# Fitting a nanobody to a DUF3253 protein

On the DUF3253 domain-containing protein from Azohydromonas, our nanobody covers a patch of helices and neighboring loops. The helices offer mostly small nonpolar side chains, while the loops carry many charged and polar ones.

The target sequence: MTPDPPPADDVACAIERALLDLLAARDASASVCPSEVARQLWPAAWREHLSDVRAVARVLAVQGRVTVTQRGRVLDPQAPWRGALRLALGGRDNRVA

The starting nanobody: EVQLVESGGGLVQAGGSLRLSCAASGFTVSSHRMTWYRQAPGKEREWVAAINSDGSTHYADSVKGRFTISRDNSKNTVYLQMNSLKPEDTAVYYCNVAKVVSLTRSNSYWGQGTQVTVSS

Predicted starting complex, target first:
């Protein structure tokens, strides 16, 4: 079994923009799940793009631009992620509202 | 070429303190998320602490309140101040950076590690 191919650059750019726009539109403590981003871009096919959203989110988390949490715990962006996760703007004071 | 060199490990009694250093070359530490990991014998490598380019920090629950990550940009060096050390903190400690190569990929670079041994 081979892993899914990486998304095209324009798809990855659309995901980054949609994720960051969703987070910017919310309160400082707000988060989104990957499915919210995928549903905005592909309402009828969002499940097929969850891996693409997670790949972009991982790079943003490696840069410190988003924080990935699960059950209130910050996850390592360089480890495997299992199960549902939440994405928020990076840094502890990044969203000073 | 990216290089990371850890130092400052050693033997310390429980309750003691150590400061680890990670001297970096081939990139600027203040422009990247820098991370400390550790690996105890027979265990998987685990995340310990991170400092983002904007200076914000994150810690694993097991070290919160005891460890502090910091950096000195003029020396291109990252530090891990470890206080109230416990035998469970015994491990090889690694400095890490992941450099982004595309919107979906990054490359990870590691130091050789420094041994920390906490005796009871």
């Amino acid at each position: 079994m081979t892993p899914d191919p990486p998304p095209a650059d324009d798809v990855a750019c659309a995901i980054e923009r949609a994720l960051l726009d969703l987070l910017a539109a919310r309160d400082a403590s707000a988060s989104v799940c990957p499915s919210e981003v995928a549903r905005q871009l592909w309402p009828a096919a969002w499940r097929e793009h969850l891996s693409d959203v997670r790949a972009v989110a991982r790079v943003l988390a490696v840069q410190g631009r988003v924080t990935v949490t699960q059950r209130g715990r910050v996850l390592d962006p360089q480890a495997p992620w299992r199960g549902a996760l939440r994405l928020a703007l990076g840094g502890r004071d990044n969203r000073v509202a | 070429e990216v290089q990371l060199v850890e130092s400052g490990g050693g033997l310390v009694q429980a309750g003691g303190s150590l400061r680890l250093s990670c001297a970096a070359s081939g990139f600027t530490v203040s422009s990247h998320r820098m991370t400390w990991y550790r690996q105890a014998p027979g265990k998987e490598r685990e995340w310990v602490a991170a400092i983002n380019s904007d200076g914000s920090t994150h810690y694993a629950d097991s070290v919160k309140g005891r460890f502090t990550i910091s950096r000195d940009n003029s020396k291109n060096t990252v530090y891990l101040q470890m206080n109230s050390l416990k035998p469970e903190d015994t491990a090889v400690y690694y400095c890490n950076v992941a450099k982004v190569v595309s919107l979906t990929r990054s490359n990870s670079y590691w130091g050789q590690g420094t041994q920390v041994t906490v005796s009871s």

Numbering runs sequentially along each chain and follows no antibody scheme. The structures and the changes in binding all come from a computational model judging predicted interfaces, and none is measured.

At the start, the nanobody's third binding loop, CDR3, lies across the target's helices, with CDR1, CDR2 and several framework residues extending the footprint. Each trial makes one mutation in the template, the best design so far.

## Trial 1: Ser102 to Thr

Binder Ser102, in CDR3, only grazes target Val59. Changing it to Thr leaves predicted binding about the same, and the template stands. Thr makes the same faint contact, so its extra methyl group seems to find nothing to rest against.

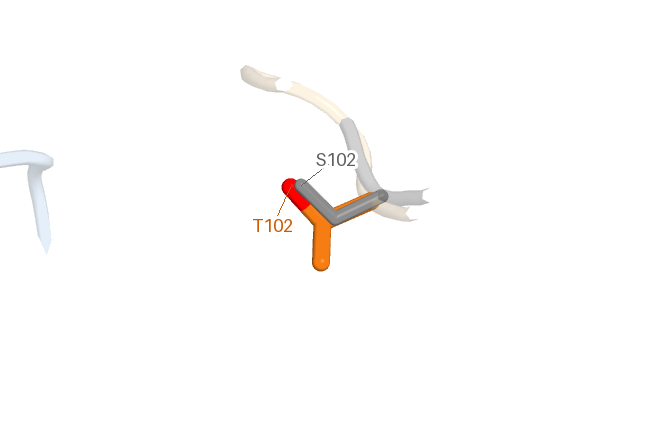
Ser102 to Thr, with the old side chain gray and the new one orange; target residues, blue when shown, are too distant to appear. The close-ups each come from a single predicted structure, whose polar contacts are dashed; the discussion ignores those that don't recur across predictions.

## Trial 2: Ser106 to Leu

Ser106, also in CDR3, brushes target Val62 and is replaced by Leu. The mutation comes out ahead in the prediction and joins the template. Leu106 packs against both Val59 and Val62 of the target, and binder Ala98 gains contact with target Gln78. The larger nonpolar side chain probably buries a greasy stretch of helix that Ser is too small and polar to cover.

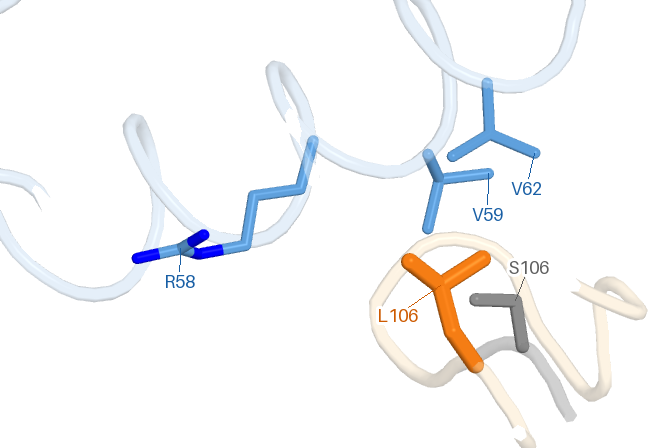
Ser106 to Leu, with target Arg58, Val59 and Val62.

## Trial 3: Thr35 to Asp

Asp replaces CDR1's Thr35, which lightly touches target Gln78. Predicted binding is much weaker, so Thr stays. The new carboxylate sits close to target Asp76, and binder Asn52 loses its packing against target Gly64. Repulsion between the two acids is the likely cause.

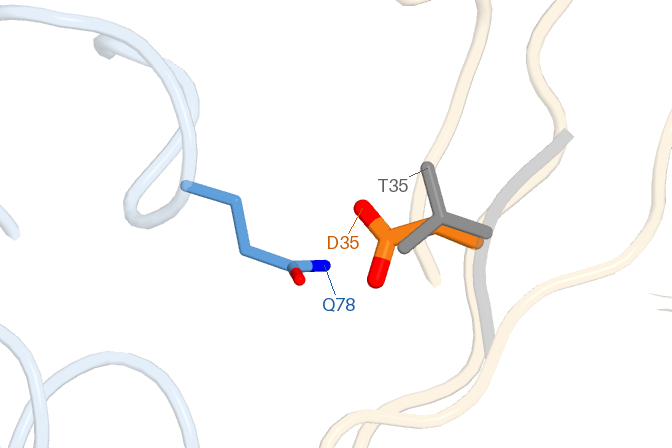
Thr35 to Asp, with target Gln78.

## Trial 4: Ser102 to Glu

Back in CDR3, Ser102 and its glancing contact with target Val59 give way to Glu. The predicted effect is strongly negative, and the mutation is dropped. Glu102 holds no lasting contact with the target, but losing so slight a touch does not explain so large a setback.

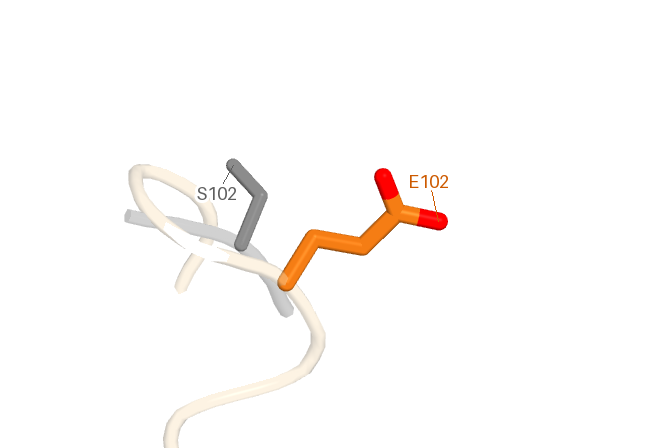
Ser102 to Glu, with no target residue near enough to draw.

## Trial 5: Arg33 to Glu

Arg33 in CDR1 rests against target Val62 and Pro77. Swapping it for Glu is computed to be highly unfavorable, and the template keeps Arg. The variant has no reliable binding position from which to read contacts. Plausibly, Glu gives up the packing of Arg's long side chain while bringing negative charge toward target Asp76.

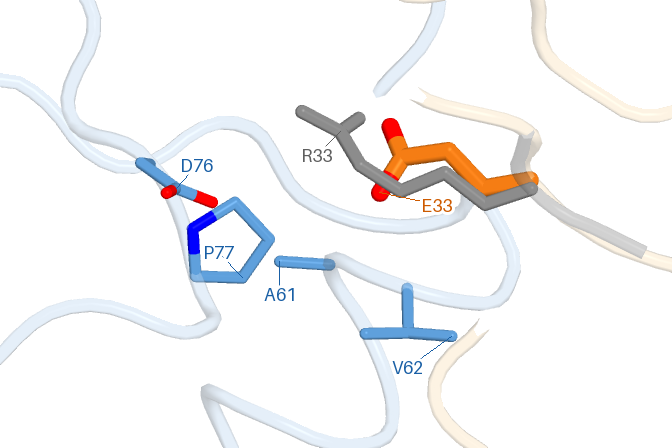
Arg33 to Glu, overlaid on the template's pose, with target Ala61, Val62, Asp76 and Pro77.

## Trial 6: Ala98 to Ser

CDR3's Ala98 nestles against target Val62 and Gln78. With Ser in its place, the design comes out behind in the prediction and is set aside. Ser98 forms a hydrogen bond to Gln78, but binder Ser108 loses its own bond to that residue. The design appears to trade one hydrogen bond for another while giving up Ala's packing.

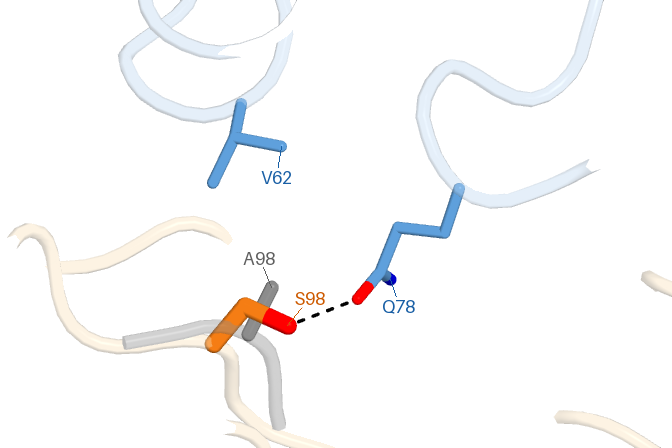
Ala98 to Ser, with target Val62 and Gln78.

## Trial 7: Tyr59 to Arg

Tyr59, in the binder's CDR2, has no consistent contact with the target. Mutating it to Arg is neutral in the prediction, so Tyr remains. Arg finds no steady partner either, which suggests that this side chain contributes little to the interface.

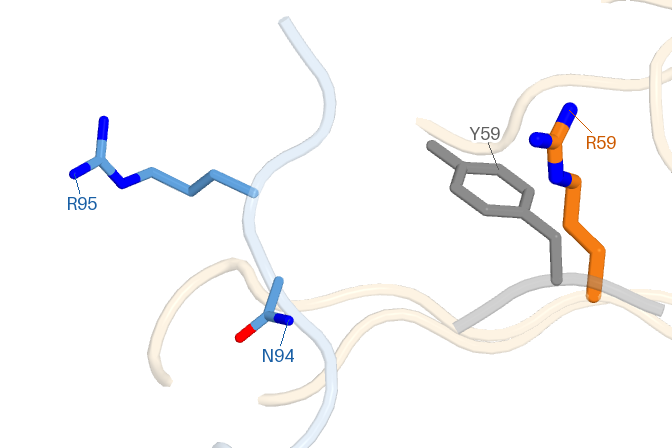
Tyr59 to Arg, with target Asn94 and Arg95.

## Trial 8: Leu103 to Gly

Leu103 in CDR3 packs against target Ala12 and Cys13, and mutation to Gly removes its side chain. Predicted binding is far weaker, and Leu is retained. Gly only skims target Asp9 and Val59, and the nanobody shifts, bringing its Thr104 onto target Val56 and Val59 and its Leu106 onto target Arg58. These new contacts apparently cannot make up for a lost hydrophobic anchor, and Gly may also loosen the loop.

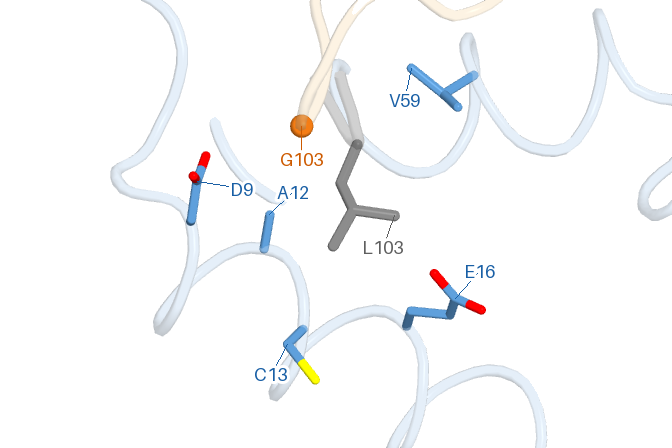
Leu103 to Gly, with target Asp9, Ala12, Cys13, Glu16 and Val59.

## Trial 9: Ser102 to Pro

Pro takes the place of CDR3's Ser102, which just reaches target Val59. The design falls far behind in the prediction, leaving the template as it is. No dependable pose emerges for the variant. Pro restricts the backbone and removes an amide hydrogen, so it may distort the loop that positions the neighboring Leu103.

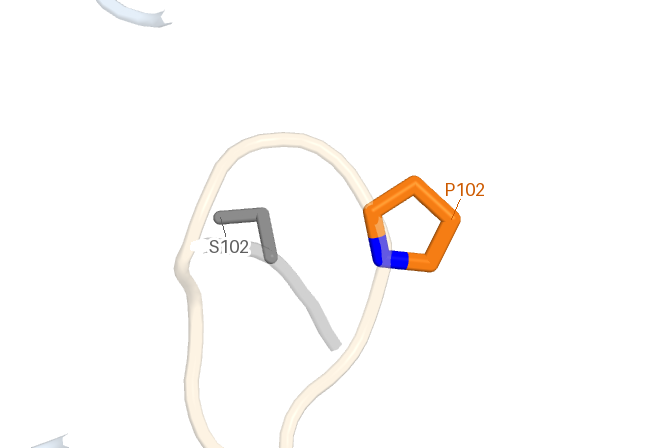
Ser102 to Pro, overlaid on the template's pose, with no target residue in drawing range.

## Trial 10: Ser102 to Asp

The same Ser102, at the fringe of target Val59, now becomes Asp. Predicted binding is essentially unchanged, and Ser stays. Asp preserves the light touch on Val59. Since this shorter acid is tolerated, negative charge alone is unlikely to account for the result with Glu.

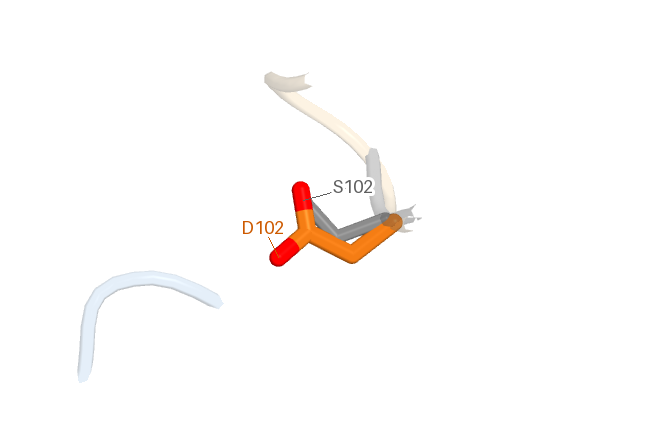
Ser102 to Asp, with no target residue close enough to show.

## Trial 11: His58 to Asp

His58 in CDR2 lies against target Val74 and Asn94. Replacing it with Asp comes out level in the prediction, so the mutation is not adopted. Asp58 scarcely reaches Val74, but the binder's framework gains contacts: Trp47 packs against Val74, and Tyr37 hydrogen-bonds to target Gln78. These may offset the lost His packing.

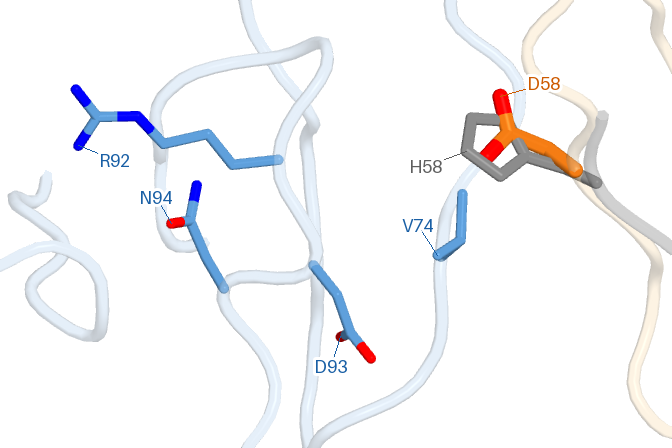
His58 to Asp, with target Val74, Arg92, Asp93 and Asn94.

## Trial 12: Asn52 to Leu

CDR2's Asn52, which sits against target Gly64, is changed to Leu. The prediction shows no real difference, and the template keeps Asn. Leu makes only marginal contact with target Ala61 and Gly64, probably burying too little surface to benefit from being nonpolar.

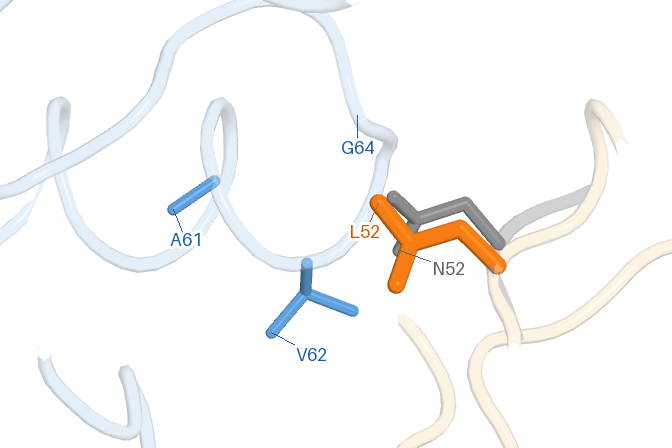
Asn52 to Leu, with target Ala61, Val62 and Gly64.

## Trial 13: His58 to Leu

His58, still against target Val74 and Asn94, is exchanged for Leu. The predicted effect is positive, and this design becomes the template. Leu58 packs against target Val74, Arg92 and Asp93. Binder Trp47 also meets Val74, and binder Arg33 gains a hydrogen bond to the backbone of target Ala61. The Asp variant gains that Trp47 contact too, so Leu's advantage may lie in its own nonpolar packing against the target's loops.

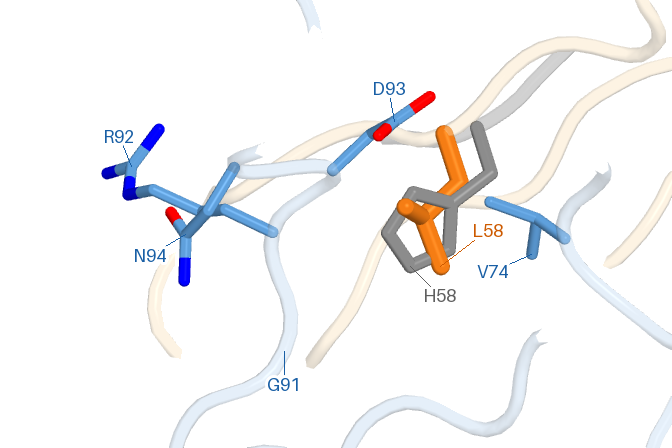
His58 to Leu, with target Val74, Gly91, Arg92, Asp93 and Asn94.

## Trial 14: Asn96 to His

At the base of CDR3, Asn96 hydrogen-bonds to target Gln78. Substituting His is computed to be very unfavorable, so Asn is kept. The model cannot place this variant on the target with confidence. A bulkier ring may fail to fit where the compact amide makes its bond.

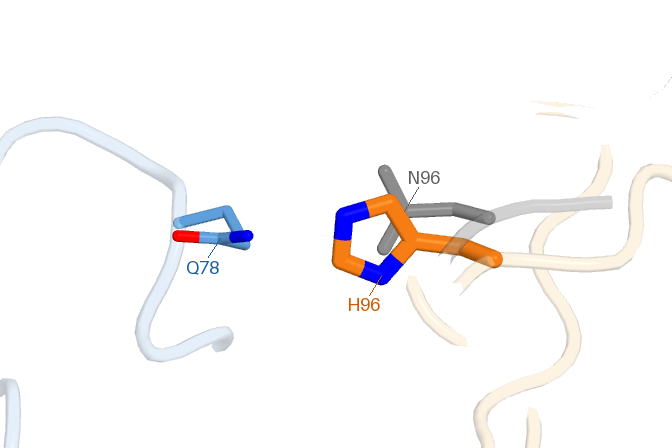
Asn96 to His, with target Gln78.

## Trial 15: Ser108 to Thr

Ser108, another CDR3 hydrogen-bond partner of target Gln78, is mutated to Thr. Predicted binding is weaker, and Ser remains. Thr still has a hydroxyl, yet it loses the bond and only brushes Gln78. Its added methyl group may turn that hydroxyl away from a suitable angle.

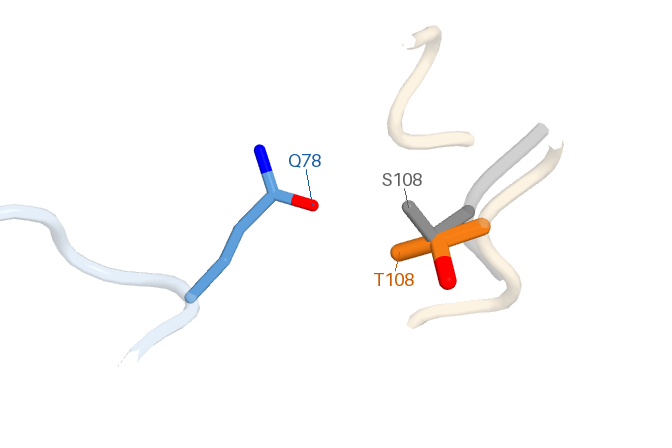
Ser108 to Thr, with target Gln78.

## Trial 16: Asn52 to Arg

In the current template, CDR2's Asn52 touches target Gly64 and hydrogen-bonds to the backbone of target Gly91. Changing it to Arg has a negative predicted effect, and the mutation is left out. Arg52 keeps the Gly64 contact and forms a salt bridge with target Asp93, but the backbone bond disappears. Binder Trp47 also loses its packing against target Val74, as does binder Leu58 against target Arg92. The salt bridge seems to be worth less than the contacts it displaces.

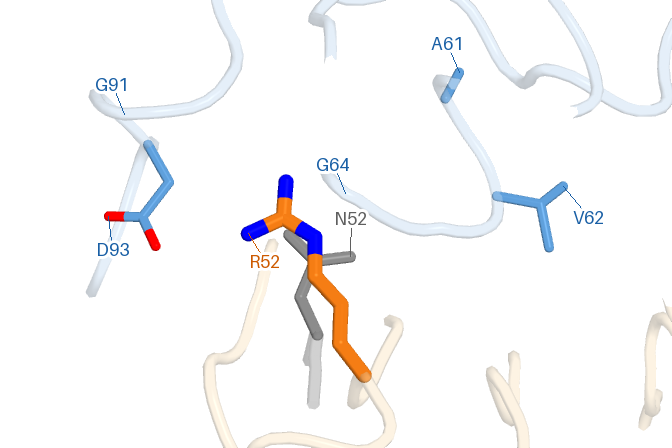
Asn52 to Arg, with target Ala61, Val62, Gly64, Gly91 and Asp93.

## The resulting design

The best design is the template from trial 13, carrying Ser106 to Leu and His58 to Leu. Its predicted binding is far stronger than the starting nanobody's, although confidence in the modelled interface is only moderate.

Its sequence: EVQLVESGGGLVQAGGSLRLSCAASGFTVSSHRMTWYRQAPGKEREWVAAINSDGSTLYADSVKGRFTISRDNSKNTVYLQMNSLKPEDTAVYYCNVAKVVSLTRLNSYWGQGTQVTVSS

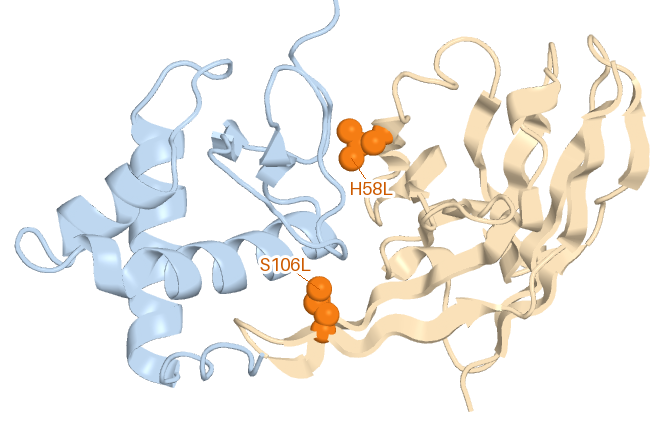
The whole final complex, with the target pale blue, the binder pale orange and the mutated side chains, Leu58 and Leu106, as orange spheres.

## What this target wants from a binder

The predictions favor nonpolar side chains where they can reach the target's hydrophobic spots: binder Leu103 on Ala12 and Cys13, Leu106 on Val59 and Val62, and Leu58 with Trp47 on Val74. Beside target Val62, they prefer to keep the binder's small Ala98 and long Arg33.

Around target Gln78, they favor compact hydrogen-bonding partners, the binder's Asn96 and Ser108, and even a modest increase in size is unfavorable. Binder position 59 accepts Arg without gain, while position 102 tolerates the small polar Ser, Thr and Asp.

In the binder, the predictions argue against acids at 33 or 35, near target Asp76, as well as Glu or Pro at 102 and Gly at 103. They also discourage adding a hydrogen bond or salt bridge at the expense of existing contacts, as Ser98 and Arg52 do.